Changes to a minibinder against a DUF6036 domain-containing protein

The target is a DUF6036 domain-containing protein.

Target sequence: MGNVFNDDFRDFIRALNNHNVEYILVGGYAVILHGYRRVTGDMDIWVNRTKENYYKLARAFHEFRLPLFDMTEEKFLDVNSADVFSYGRPPVSIDIITELKGVEFNYAFSQAQLFEEEGLKIRFIHLNNLIEAKKAAGRHKDLDDIEKLTSDE

Starting binder: MNYKELYKLSDLAFNLGEKYAKEGIPPSELEKAYELVEKKAKELGLDSEEIKKFFKAEFEVWVKYFKNQ

Here is the predicted structure of the unmutated complex.
Amino acid sequence: MGNVFNDDFRDFIRALNNHNVEYILVGGYAVILHGYRRVTGDMDIWVNRTKENYYKLARAFHEFRLPLFDMTEEKFLDVNSADVFSYGRPPVSIDIITELKGVEFNYAFSQAQLFEEEGLKIRFIHLNNLIEAKKAAGRHKDLDDIEKLTSDE
Amino acid sequence: MNYKELYKLSDLAFNLGEKYAKEGIPPSELEKAYELVEKKAKELGLDSEEIKKFFKAEFEVWVKYFKNQ
């Protein structure tokens, strides 16, 4: 049984922690942490959409040596703009998410759980909020995940 | 695509933005930075105007960041 995250993902999470970014790990890795094995290539990080958190996130990006590219303050804060900023940095892909349909950030943040790997604390979405978000998204893979996550096995 | 080379420009934008916010910089220093950015874009086979826009956006982030510290 090896680690859940590769070195680059852990380095990114460490940068988030070092700069006190308000974040919640979601998506495929959150499904894995809740005990359901699946293949995932992306790290999905839901961040609080505030001006203060934007600049904390920008500092974390600089520490991780990842340029901001299209993620300007204006686009980050604009609720009518894209709600996902994607960064492909082989072999990793990182998605910064500013909104999850069906779940409010501050509530989910207060409910978030901690996972620890190699001394690194990783904040991830509570099972109930994960299920809520997947129900709201309604994609085929999300419905499949819900079935597995709610199984009595 | 070439994150290492583009990061060097981001780091330049960070350092220049900090200097600008804290003490200002001569116009010639900013012009030299844009000349370097353009030269690097050409060396990488990238569109110079797009890379200058990228640099400017990064520079402005850090100017704002350090002015609010």

All structures and binding outcomes here are predictions, with no affinity measurements behind them.

Round 1. E58Y replaces a glutamate in the binder's third helix that rests against target L68 and hydrogen bonds to the backbone of L68 and F69. The change is predicted to destabilize the complex severely, and the binder can no longer be placed reliably. A carboxylate is a good acceptor for a loop's exposed backbone amides, a role that a bulky phenol probably cannot fill.

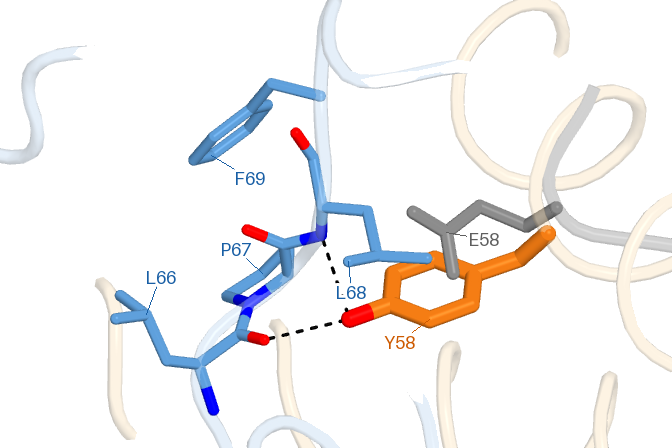
E58Y beside target L66, P67, L68 and F69, with the old side chain gray, the new one orange and target residues blue. Here and below, any dashes link polar atoms that lie close in one sampled model; only those that persist from model to model count as bonds in the text.

Round 2. F54V shrinks a third-helix side chain that lies against target P67 and F69. Predicted stability is about the same, and the starting design remains the parent. Valine loses P67 but still meets F69, suggesting that a smaller hydrophobic group is enough here.

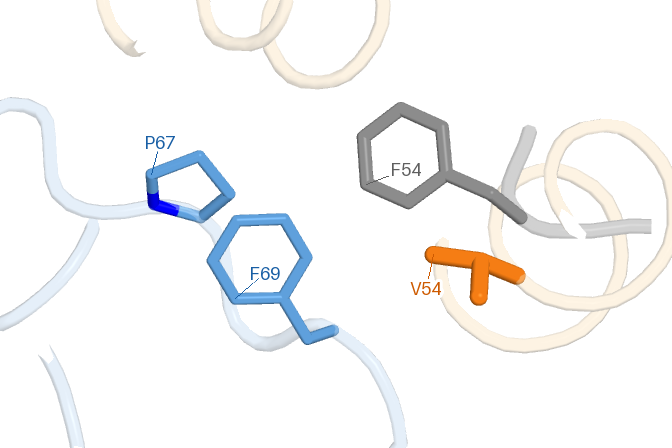
F54V with target P67 and F69.

Round 3. E58F puts phenylalanine in place of the glutamate bonded to the target backbone at L68 and F69. A large destabilization is predicted, with no dependable binding mode. Phenylalanine's side chain cannot hydrogen bond to those amides, and any added hydrophobic contact apparently fails to compensate.

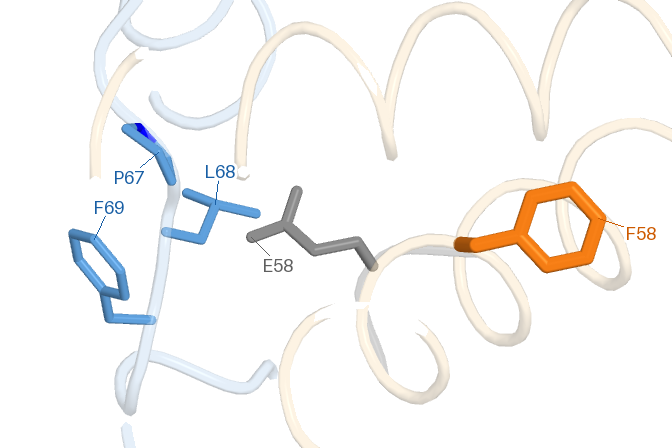
E58F laid onto the parent's pose, with target P67, L68 and F69.

Round 4. Y3H changes a first-helix tyrosine that touches target L66, F69, G88 and R89 and hydrogen bonds to the G88 backbone. The complex is predicted to be about as stable as before, so the parent stays. Histidine keeps only the F69 contact, and binder Y7 also stops leaning on target H62. Despite its reach, the tyrosine seems to contribute little that is essential.

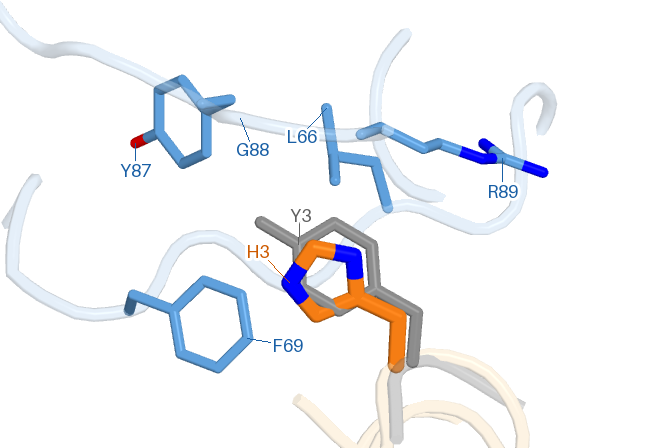
Y3H among target L66, F69, Y87, G88 and R89.

Round 5. F14S removes a first-helix ring that sits against R59 and H62 on a target helix. This is predicted to destabilize the complex greatly, leaving the binder's position uncertain. An aromatic face suits both arginine and histidine side chains, and serine is probably too small and polar to cover them.

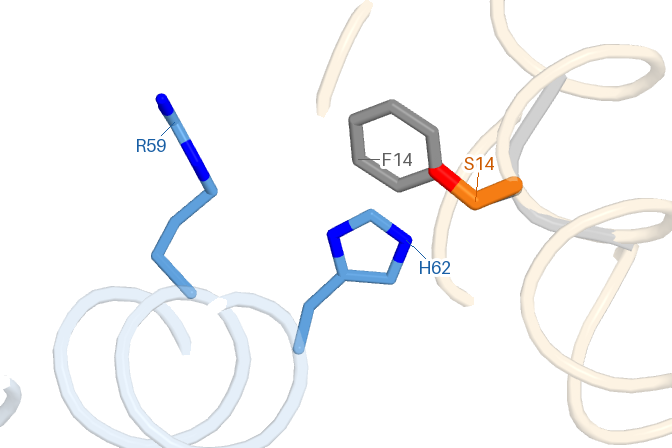
F14S next to target R59 and H62.

Round 6. W62Y alters the binder's third helix, where tryptophan contacts target A58, R59 and H62. The change is predicted to stabilize the complex and is carried forward in the new parent. Tyrosine gives up R59, stays against A58 and H62, and adds a hydrogen bond to the A58 backbone. Binder E58 also gains contact with target P67. The benefit plausibly comes from keeping an aromatic ring while anchoring its tip with a hydroxyl.

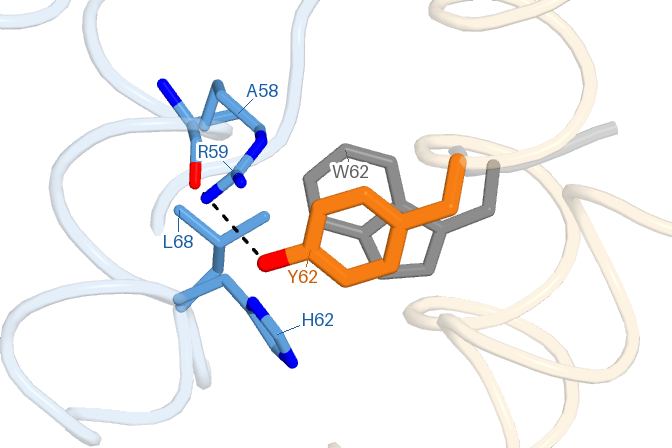
W62Y with target A58, R59, H62 and L68.

Round 7. F54S places serine where the binder's phenylalanine covers target P67 and F69. Predicted stability falls sharply, and no trustworthy arrangement of the pair emerges. Since valine is tolerated in the starting design, the likely requirement is nonpolar surface against F69, with the ring itself optional.

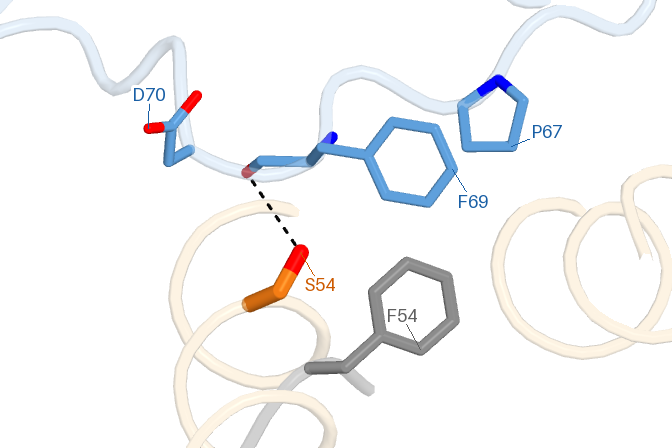
F54S near target P67, F69 and D70.

Round 8. E58W replaces the binder glutamate, which now lies against target P67 and L68 while keeping its backbone hydrogen bonds. The prediction is a strongly destabilized complex of uncertain geometry. Like the other aromatics, tryptophan probably crowds the loop while removing the acceptor that holds it.

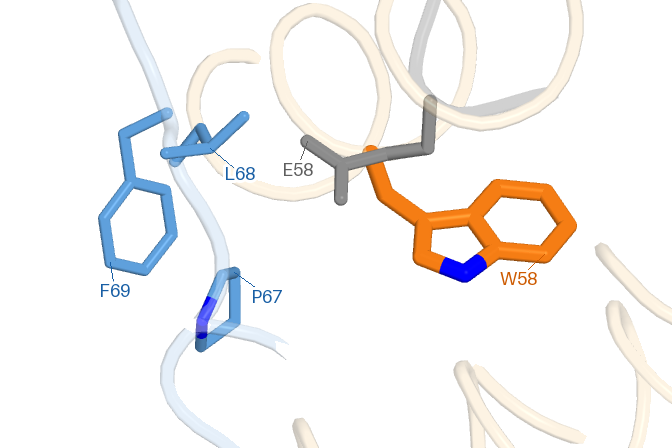
E58W beside target P67, L68 and F69.

Round 9. V61M lengthens a third-helix residue that, in the current parent, nestles against target Y54, Y55 and L68. Methionine is predicted to destabilize the complex substantially, and the docking becomes unreliable. Both side chains are hydrophobic, so shape is the likelier cause: the space may fit only a compact residue.

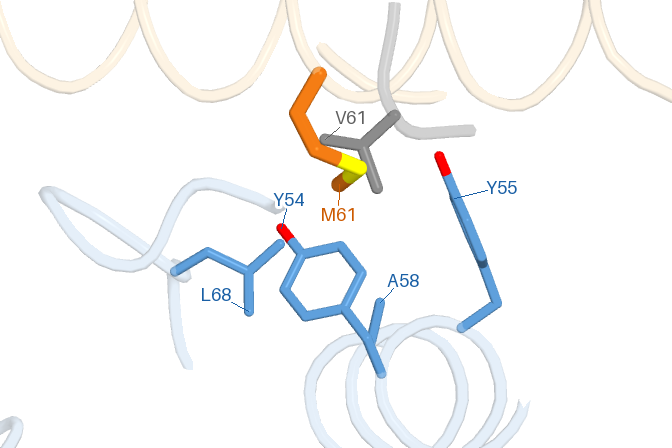
V61M among target Y54, Y55, A58 and L68.

Round 10. D11E adds a methylene to the first-helix aspartate that hydrogen bonds to target H62. The modelled complex is heavily destabilized and has no well-defined orientation. The charge is unchanged, which suggests that the bond depends on holding the carboxylate at just the right distance.

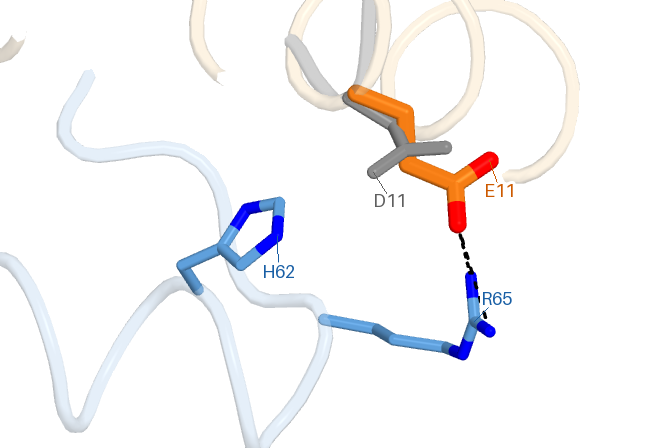
D11E with target H62 and R65.

Round 11. Y65W enlarges the ring near the end of the binder's third helix that rests on target Y55 and R59. A large loss of stability is predicted, with no convincing placement of the binder. The indole may fit poorly, or the tyrosine hydroxyl may matter, and this change cannot separate the two.

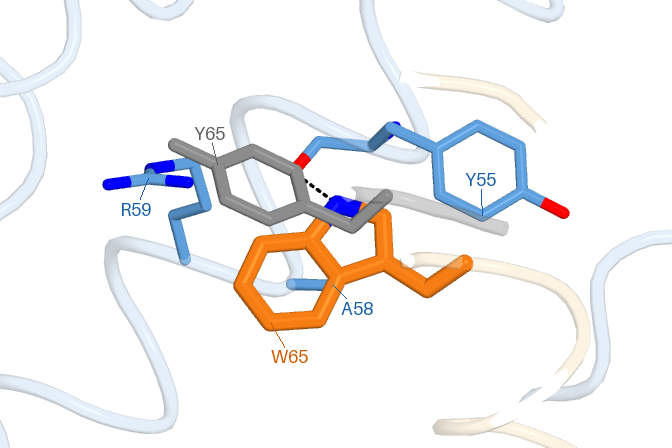
Y65W next to target Y55, A58 and R59.

Round 12. Y62I swaps out the binder tyrosine that touches target A58 and H62 and bonds to the A58 backbone. Isoleucine is predicted to destabilize the complex severely, leaving the interface unresolved. It lacks both the broad ring and the hydrogen bond donor, and probably cannot reach across this site.

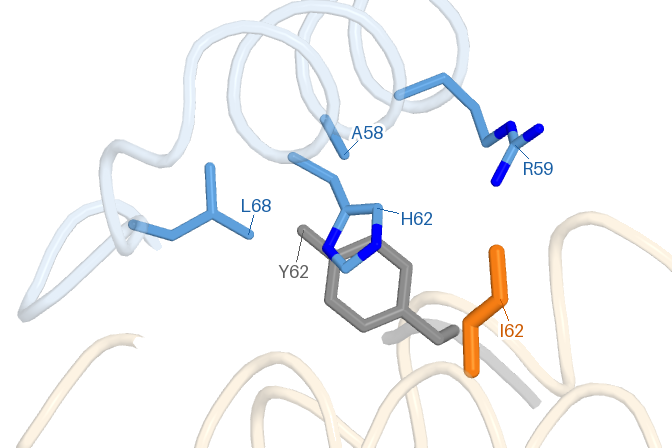
Y62I with target A58, R59, H62 and L68.

Round 13. K64W replaces a third-helix lysine that, in the parent, lies along target Y55 and forms a salt bridge with E73. The complex is predicted to be far less stable, and its structure is in doubt. Tryptophan cannot pair with the glutamate, and its rigid bulk may fit badly where a flexible chain runs.

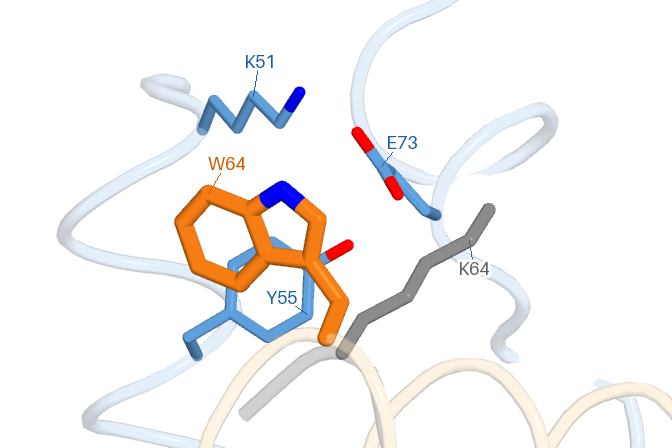
K64W among target K51, Y55 and E73.

Round 14. E58P substitutes proline for the binder glutamate that engages the target loop from P67 to F69. Strong destabilization is predicted, without a credible bound arrangement. Proline may distort the helix, but the simplest explanation for all the replacements here is the missing carboxylate.

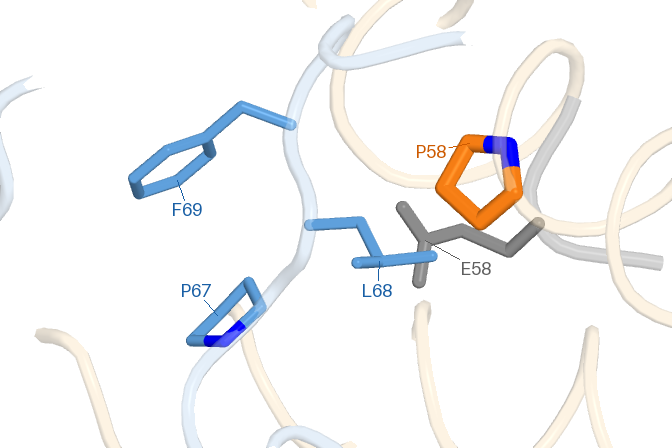
E58P beside target P67, L68 and F69.

Round 15. Y65F takes only the hydroxyl from the binder ring lying against target Y55 and R59. This is predicted to destabilize the complex greatly, and the binder has no settled position. Together with Y65W, it points to a need for tyrosine itself. The parent shows no hydrogen bond from that hydroxyl to the target, so the contacts do not explain the loss.

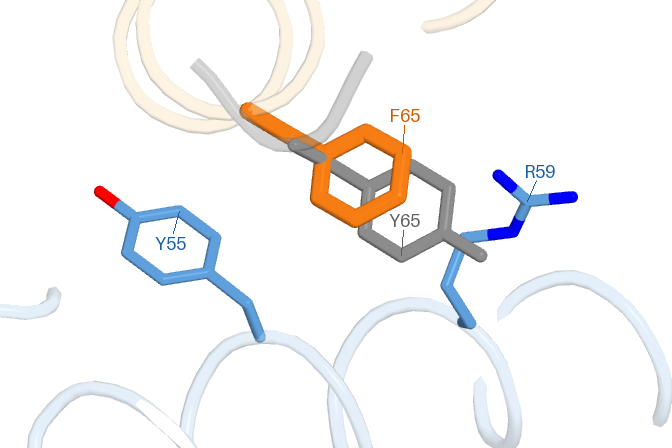
Y65F with target Y55 and R59.

Round 16. F14Q puts glutamine in place of the binder ring against target R59 and H62. Stability is predicted to drop steeply, with the docking again uncertain. Glutamine is longer than serine yet also fares badly, so a broad nonpolar face seems to matter more than reach.

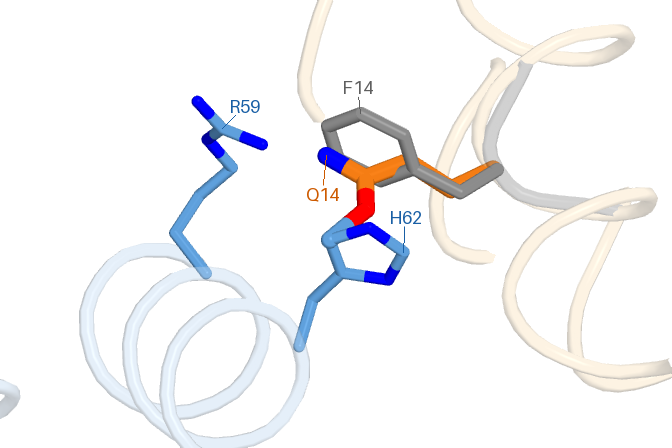
F14Q next to target R59 and H62.

Round 17. Y62H offers a smaller ring in place of the binder tyrosine that bonds to the target A58 backbone and touches target H62. The change is predicted to destabilize the complex severely, and no reliable interface is found. Histidine is probably too short and polar for a site that accommodates tryptophan and favors tyrosine.

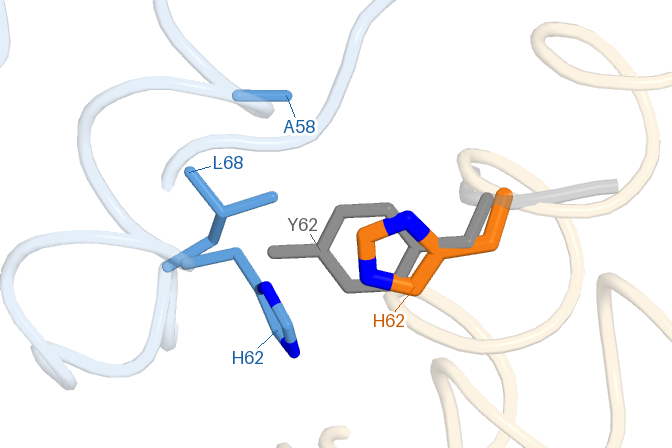
Binder Y62H with target A58, H62 and L68.

Round 18. A57N changes a third-helix alanine that has no consistent contact with the target. Asparagine is predicted to stabilize the complex and is kept. It only grazes target T72, too lightly to explain the gain, although a polar side chain may suit this edge of the interface.

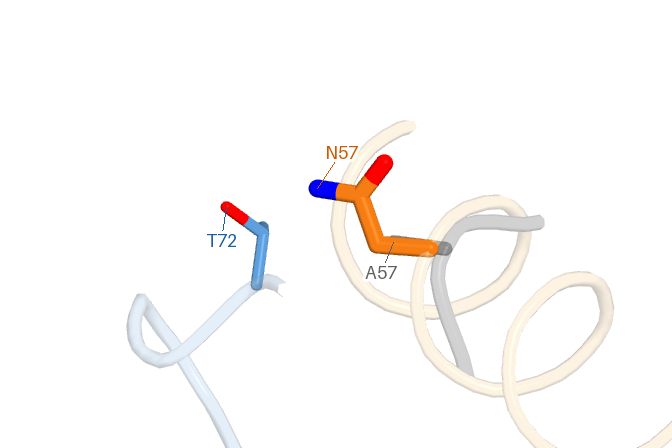
A57N near target T72.

The best design carries W62Y and A57N. It is predicted to form a much more stable complex than the starting binder, with a confidently modelled interface.

Final binder: MNYKELYKLSDLAFNLGEKYAKEGIPPSELEKAYELVEKKAKELGLDSEEIKKFFKNEFEVYVKYFKNQ

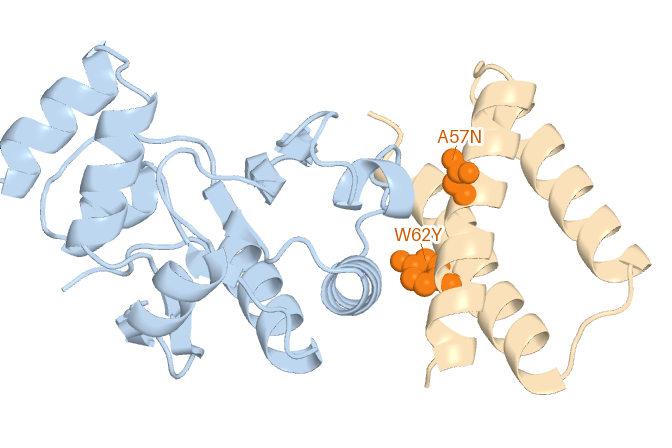
The final complex, with the target pale blue, the binder pale orange and the side chains that differ from the start as orange spheres.

The predictions favor a binder that engages both the target helix from Y54 to H62 and the loop from P67 to F69. Against the helix, they favor large aromatics: binder F14 on target R59 and H62, Y65 on target Y55 and R59, and Y62 with its hydroxyl on the target A58 backbone. Binder D11 supplies a short carboxylate for target H62, and compact V61 fits between the helix and target L68.

At the loop, the predictions favor binder E58 for the backbone hydrogen bonds and a hydrophobic residue at binder position 54, where valine does about as well as phenylalanine. At the edges, they favor binder K64 paired with target E73, even with the positive target K51 nearby, and asparagine over alanine at binder position 57. Binder position 3 accepts histidine as well as tyrosine. Binder L6, Y7 and S10 also touch the target but are untested.

The binder changes predicted to cost the most are aromatics or proline at 58, serine at 54, polar residues at 14, isoleucine or histidine at 62, and tryptophan at 64. Seemingly conservative swaps also call for caution, since D11E, V61M, Y65F and Y65W are each predicted to destabilize the complex severely.